Researcher: The target is a DUF1877 family protein from Pirellulaceae: MLGRGYYLALAREHAKRLFGMKEDAELAAFMDELKTAPEMKKSDRVLDIGSVWDPLHRIMTDGELDPSGGDFPESHIVLGGRQLHHGSDFSSILIRPDMVGFVSEALNGLKQIEVRAKFDALPASYTKPRGDKEFAELWLAVQKMRVFFDAAAENLEAVVFTVKYA

The starting minibinder is: MKPSLEEIKAALEAIRAVVENTNDERLRERLEAFLEDTETDDFWKDDDAPDAIVELHRYVERKFR

This is the structural model for those sequences.
Amino acid sequence: MLGRGYYLALAREHAKRLFGMKEDAELAAFMDELKTAPEMKKSDRVLDIGSVWDPLHRIMTDGELDPSGGDFPESHIVLGGRQLHHGSDFSSILIRPDMVGFVSEALNGLKQIEVRAKFDALPASYTKPRGDKEFAELWLAVQKMRVFFDAAAENLEAVVFTVKYA
Amino acid sequence: MKPSLEEIKAALEAIRAVVENTNDERLRERLEAFLEDTETDDFWKDDDAPDAIVELHRYVERKFR
């Protein structure tokens, strides 16, 4: 299943509200509001990385799409943070503000050659094309994520990854 | 599984040791900032605070192998 992945950078008050949400429907509605909120977009606090989240998580972990794979901080680039919701309808994963900087450093340390090698070596469970065009899109997303995570770390914000599967 | 109090204390001691001994200035700065947060009430209000400490401990252990 493939969905479009978004990162949200959240001020501490919004992040605390997420920890207090008890209903999946409430969480889903809040994520939708934040993704389209003008103040979030105007301040570059939303990043759309399309479908790249899938191969990227596999590359950073054990080659599979398992949220528990790999080790911090690389595992937390996409799926490895705190699972706010994990179901067949959507996923939302939170990285605490005090952990974002370590994930940012992991992104900044990635080497294109090494990421390419892991992308080429993805196991058979990854069934999507993996040519030069697909890698170029993935690497561009990594570069955008570096900028996004650097800013979130500097601003002491939480980062949420969210993807809708329908 | 929630970490035990002993695991949390050991992880914090290990992180402090890395702060004292690392030559990586950026790592030191981030670890110091994290340790300062652990001294605030707000840090402990999140029920995943112990897990964050243990995760960071595992990371610093890998860097010093």
């Amino acid at each position: 299943m493939l969905g479009r992945g978004y990162y949200l950078a959240l001020a501490r008050e919004h992040a605390k509200r997420l920890f207090g949400m008890k209903e999946d429907a409430e969480l889903a509605a809040f994520m939708d509001e934040l993704k389209t909120a003008p103040e979030m977009k105007k301040s570059d606090r939303v990043l759309d990385i399309g479908s790249v989240w899938d191969p990227l998580h596999r590359i950073m972990t054990d080659g599979e799409l398992d949220p528990s794979g790999g080790d911090f901080p690389e595992s937390h680039i996409v799926l490895g943070g705190r699972q706010l919701h994990h179901g067949s309808d959507f996923s939302s994963i939170l990285i605490r503000p005090d952990m974002v900087g370590f994930v940012s450093e992991a992104l900044n340390g990635l080497k294109q050659i090494e990421v390419r090698a892991k992308f080429d070596a993805l196991p058979a469970s990854y069934t999507k094309p993996r040519g030069d065009k697909e890698f170029a899109e993935l690497w561009l997303a990594v570069q955008k994520m570096r900028v996004f995570f650097d800013a979130a770390a500097e601003n002491l914000e939480a980062v949420v990854f969210t993807v809708k599967y329908a | 599984m929630k970490p035990s109090l002993e695991e949390i204390k050991a992880a914090l001691e290990a992180i402090r040791a890395v702060v004292e001994n690392t030559n990586d200035e950026r790592l030191r700065e981030r670890l110091e900032a994290f340790l300062e947060d652990t001294e605030t009430d707000d840090f402990w209000k999140d029920d995943d605070a112990p897990d964050a400490i243990v995760e960071l401990h595992r990371y610093v252990e890998r860097k010093f192998r």

All structures and binding effects discussed here are computed predictions, not measurements.

What does L31F/F43Q do, in the binder's second and third helices?

Modeller: It is predicted to be harmless but no improvement, so the starting design remains the reference. F31 rests against target F102 as leucine did, while Q43 gives up the phenylalanine's contact with target R96. Salt bridges to target K16 and R96 disappear as packing appears elsewhere, and these changes may offset each other.

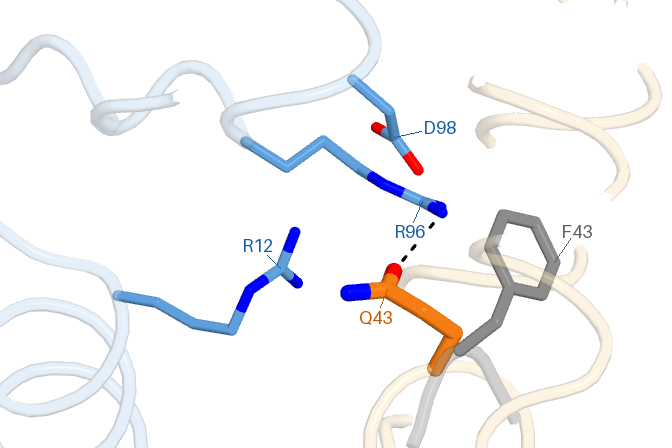
F43Q beside target R12, R96 and D98, with the old side chain gray, the new one orange and target residues blue. Throughout, dashed lines are the polar contacts of just the one model drawn; the text follows the consensus of the predictions, so the two can differ.

Researcher: And D46N, in the binder's loop?

Modeller: That is expected to reduce affinity and is dropped. Asparagine still touches target F19 but, being neutral, loses the salt bridge to target R96. Negative charge probably matters here.

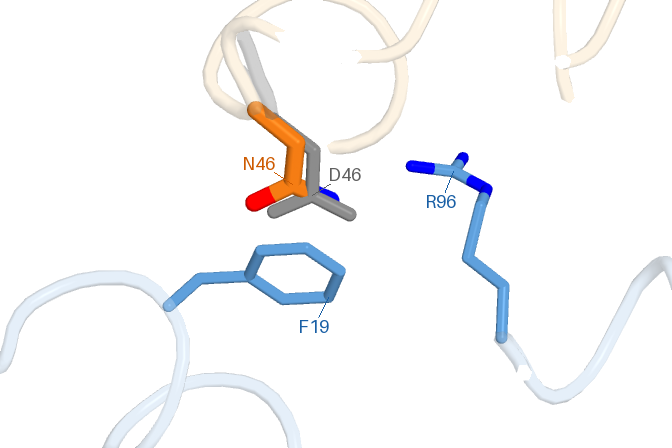
D46N with target F19 and R96.

Researcher: What about L31F/A52S, which also alters helix 4?

Modeller: It scores level with the reference and is not kept. F31 again meets target F102. Where alanine lay against target R96 and M99, serine hydrogen-bonds to R96 and still touches M99. Binder D42 loses its salt bridge to target K16, while packing increases elsewhere.

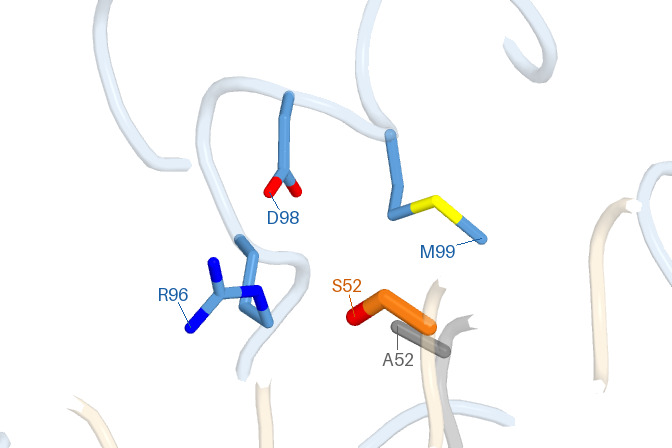
A52S with target R96, D98 and M99.

Researcher: How does the loop respond to D46E/D48S?

Modeller: This candidate underperforms in silico, so both aspartates stay. The longer E46 keeps target F19 and R96 and adds a salt bridge to R82, but S48 loses its own bridge to R82 and only grazes the target. Removing an acid near these arginines may be the cost, though neither mutation is isolated.

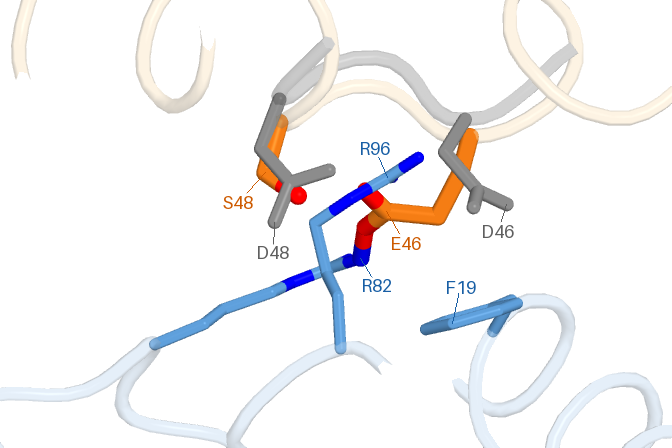
D46E/D48S with target F19, R82 and R96.

Researcher: Does F43Y change anything in helix 3?

Modeller: Predicted affinity is about the same, and the reference stands. Tyrosine, with its added hydroxyl, trades contact with target R96 for a hydrogen bond to target D98, apparently an even exchange.

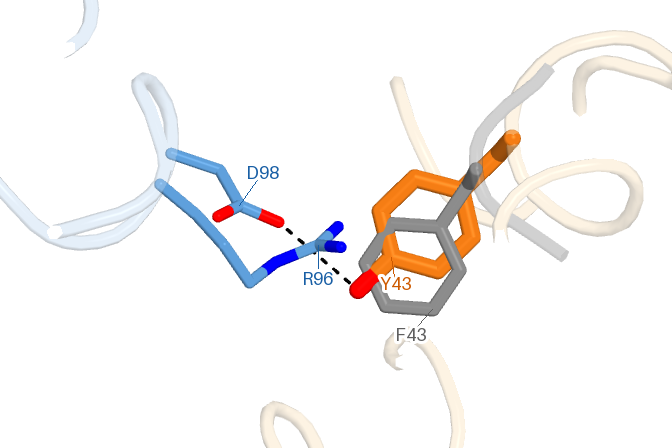
F43Y with target R96 and D98.

Researcher: What happens with L56V in helix 4?

Modeller: It is expected to enhance affinity greatly and becomes the reference. Both side chains touch target F102, so the local contact doesn't explain the gain. Elsewhere, binder F34 shifts from target M99 to F102, the backbone of binder F43 hydrogen-bonds to target R96, and binder D37 meets target D98 without the earlier close approach of like charges. The smaller valine may let the helices settle more comfortably.

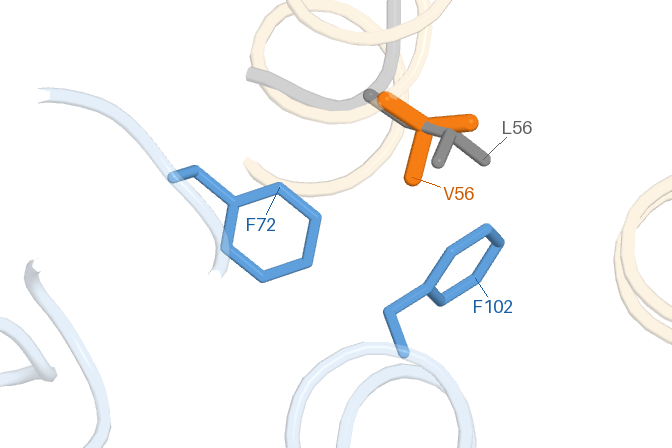
L56V with target F72 and F102.

Researcher: And D47E/E55Q, in the loop and helix 4?

Modeller: It scores far below the reference and is discarded. E47 retains the salt bridge to target R82, and Q55 still lies against target F72 and M99. However, binder F43 and D48 lose their hold on target R96, which may outweigh new salt bridges elsewhere. Either mutation could be responsible.

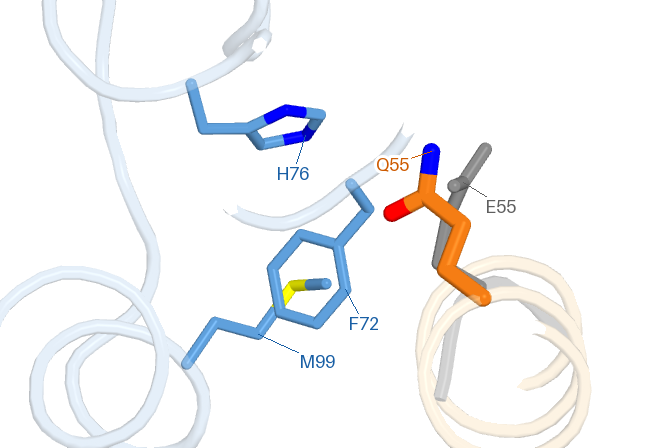
E55Q with target F72, H76 and M99.

Researcher: What about R62V, further along helix 4?

Modeller: This is expected to be a much weaker binder, so R62 stays. Arginine forms a salt bridge with target D71 and a hydrogen bond to the backbone of target F72. Valine's placement is uncertain, but its short, nonpolar side chain can supply neither interaction, a likely reason for the drop.

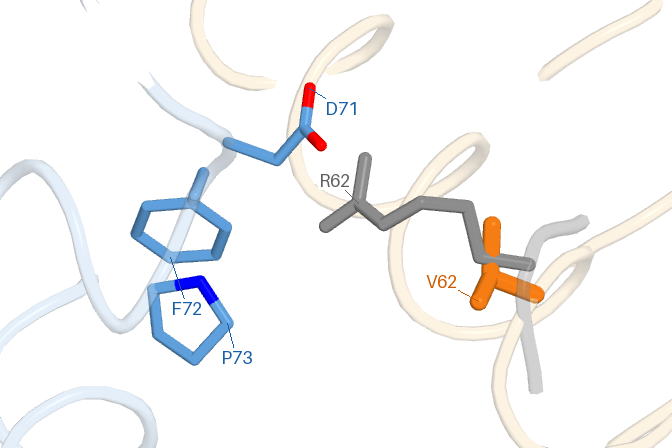
R62V with target D71, F72 and P73.

Researcher: How does F34Y/E55F fare, across helices 2 and 4?

Modeller: It is predicted to be very harmful and is set aside. Y34 keeps target D98 and F102, while F55 adds target H76 to F72 and M99. Binder R30 and D37 lose packing against target E105 and D98, respectively. The extra bulk might disturb the fit, but the contacts offer no clear explanation.

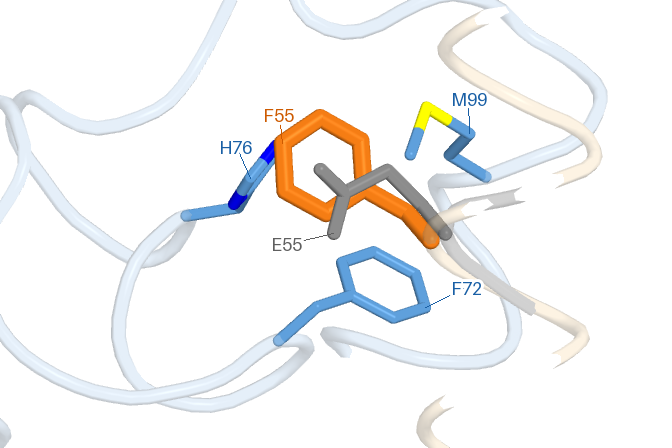
E55F with target F72, H76 and M99.

Researcher: What does D37S/K45D do, in helices 2 and 3?

Modeller: It outperforms the reference in silico and replaces it. K45 only brushed the likewise positive target K16, whereas D45 forms a salt bridge with it. S37 largely withdraws from target D98, removing an acid beside an acid. Both changes make electrostatic sense, and their contributions can't be separated.

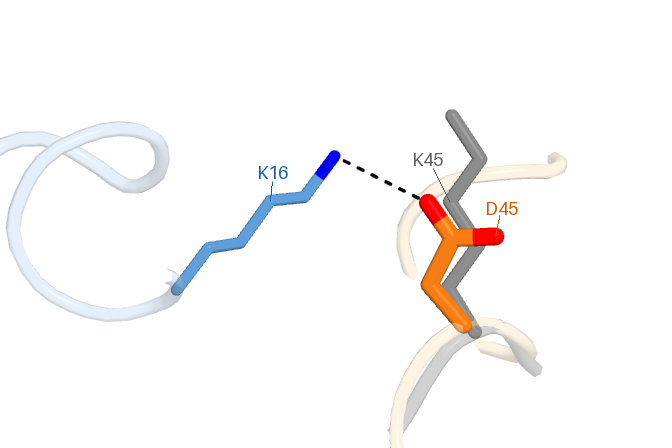
K45D with target K16.

Researcher: And D42E/A49P, in helices 3 and 4?

Modeller: That pair is expected to reduce affinity and is not carried forward. D42 had a backbone hydrogen bond to target R12 and a salt bridge to target K16, but E42 finds no lasting partner. P49, like alanine, only skims target R96. Binder D47 also loses its bridge to target R82. The longer acid may fit poorly, although proline could also constrain the backbone unfavorably.

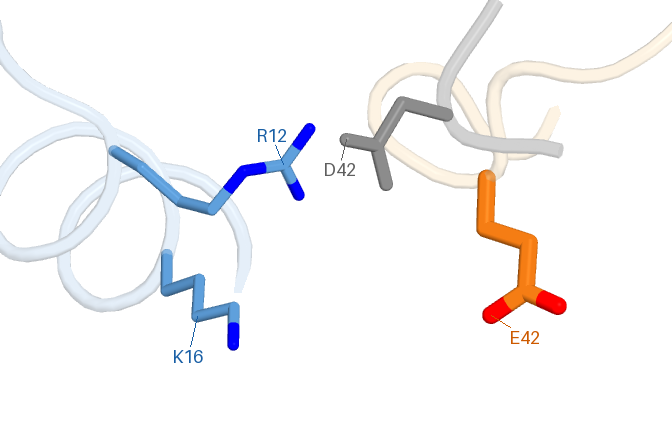
D42E with target R12 and K16.

Researcher: What about D48E in the loop?

Modeller: It is predicted to be neutral, leaving the reference unchanged. Aspartate bridges target R82 and R96, while glutamate lets go of R96 and lies against R82, keeping that bridge. Either acid seems acceptable here.

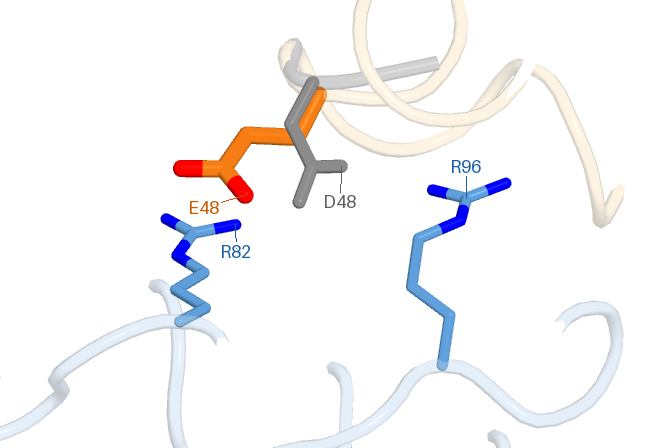
D48E with target R82 and R96.

Researcher: How does R30L/E55H do, in helices 2 and 4?

Modeller: It is predicted to be helpful and becomes the reference. L30 gives up arginine's salt bridge to target E105 but still covers G101, F102 and E105, a largely nonpolar patch that may suit leucine. H55 keeps target F72 and M99 and adds H76, and binder V56 replaces Y59 against target F72. Neither mutation can take sole credit, and since F55 also reached H76, that contact alone seems insufficient.

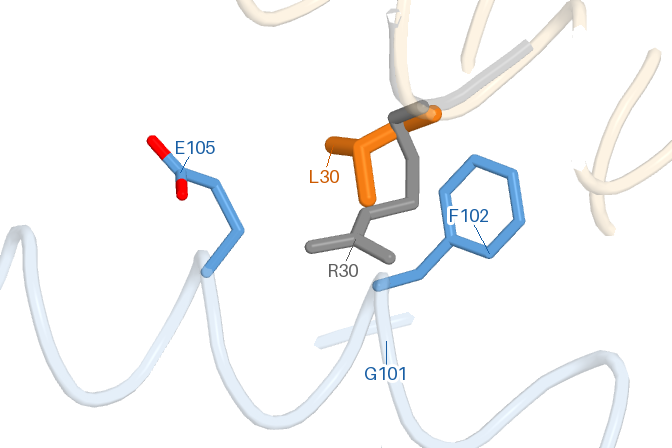
R30L with target G101, F102 and E105.

Researcher: What happens with F34M in helix 2?

Modeller: It scores below the reference, so F34 remains. The ring sat against target D98 and F102, whereas methionine makes no consistent contact. A flexible chain probably fills this space less well.

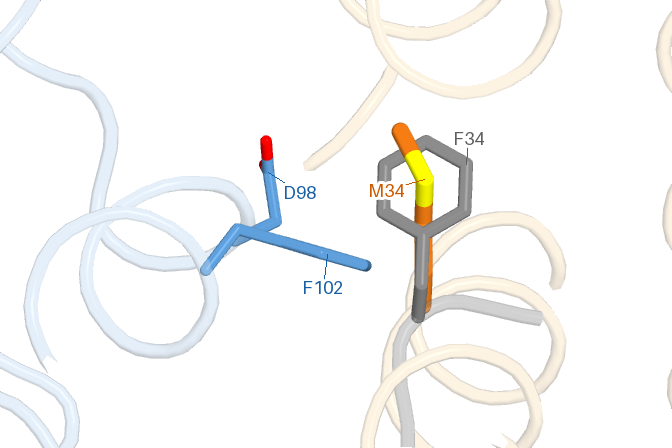
F34M with target D98 and F102.

Researcher: And H55L/V56Q, side by side in helix 4?

Modeller: This candidate is expected to be a weaker binder and is dropped. L55 retains target F72 and M99 but loses H76. Q56 retains target F102 but loses F72, and binder F34 also parts from F102. A longer, polar side chain may sit poorly between these aromatic rings, though the loss of histidine could also matter.

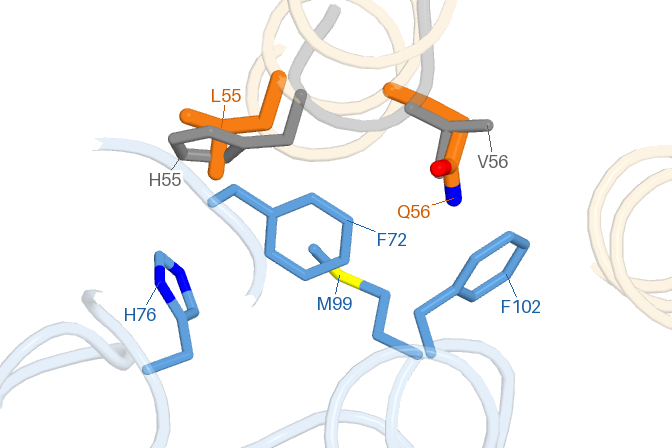
H55L/V56Q with target F72, H76, M99 and F102.

Researcher: What does R26K/A33G do in helix 2?

Modeller: It performs about the same in silico and is not adopted. Lysine preserves arginine's contact and salt bridge with target E105, suggesting that either positive residue serves. Neither alanine nor glycine at 33 engages the target reliably.

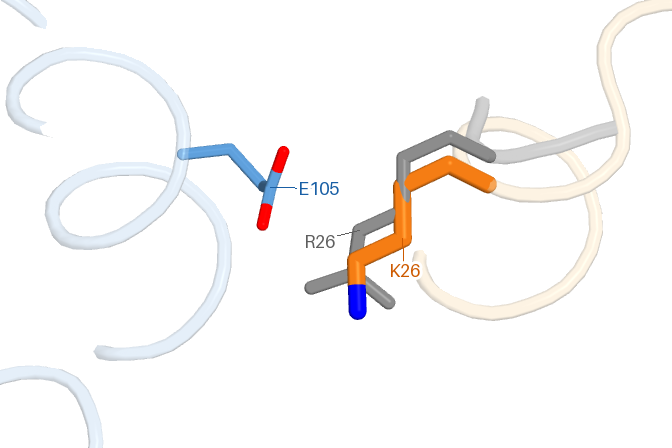
R26K with target E105.

Researcher: Which design comes out best overall?

Modeller: The one carrying R30L/D37S/K45D/E55H/L56V, which scores far above the start and has a confidently predicted interface. Its sequence is: MKPSLEEIKAALEAIRAVVENTNDERLRELLEAFLESTETDDFWDDDDAPDAIVHVHRYVERKFR

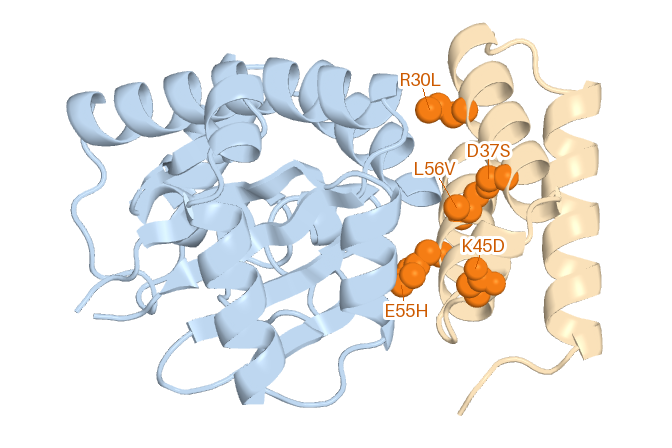
The whole final complex, with the target pale blue, the binder pale orange and side chains that differ from the start as orange spheres.

Researcher: So what does this target want from a binder?

Modeller: The predictions favor closely fitted, mostly nonpolar side chains over target F72, M99 and F102, supplied by binder L30, L31, F34, A52, H55, V56 and Y59. Size appears to matter: valine is strongly preferred to leucine at 56, and phenylalanine is preferred to methionine at 34.

Around that patch, they favor complementary charges. Binder D42 and D45 face the target's R12 and K16 region, and the loop's D46, D47 and D48 face target R82 and R96, with the backbone of binder F43 also holding R96. A positive residue at binder position 26 pairs with target E105, and arginine at 62 reaches target D71 and the F72 backbone.

The predictions argue against neutralizing the loop's acids or replacing R62 with a short nonpolar residue. More tentatively, because these mutations come in pairs, they disfavor longer acids at 42 and 47, proline at 49, glutamine at 56, and tyrosine at 34 together with phenylalanine at 55.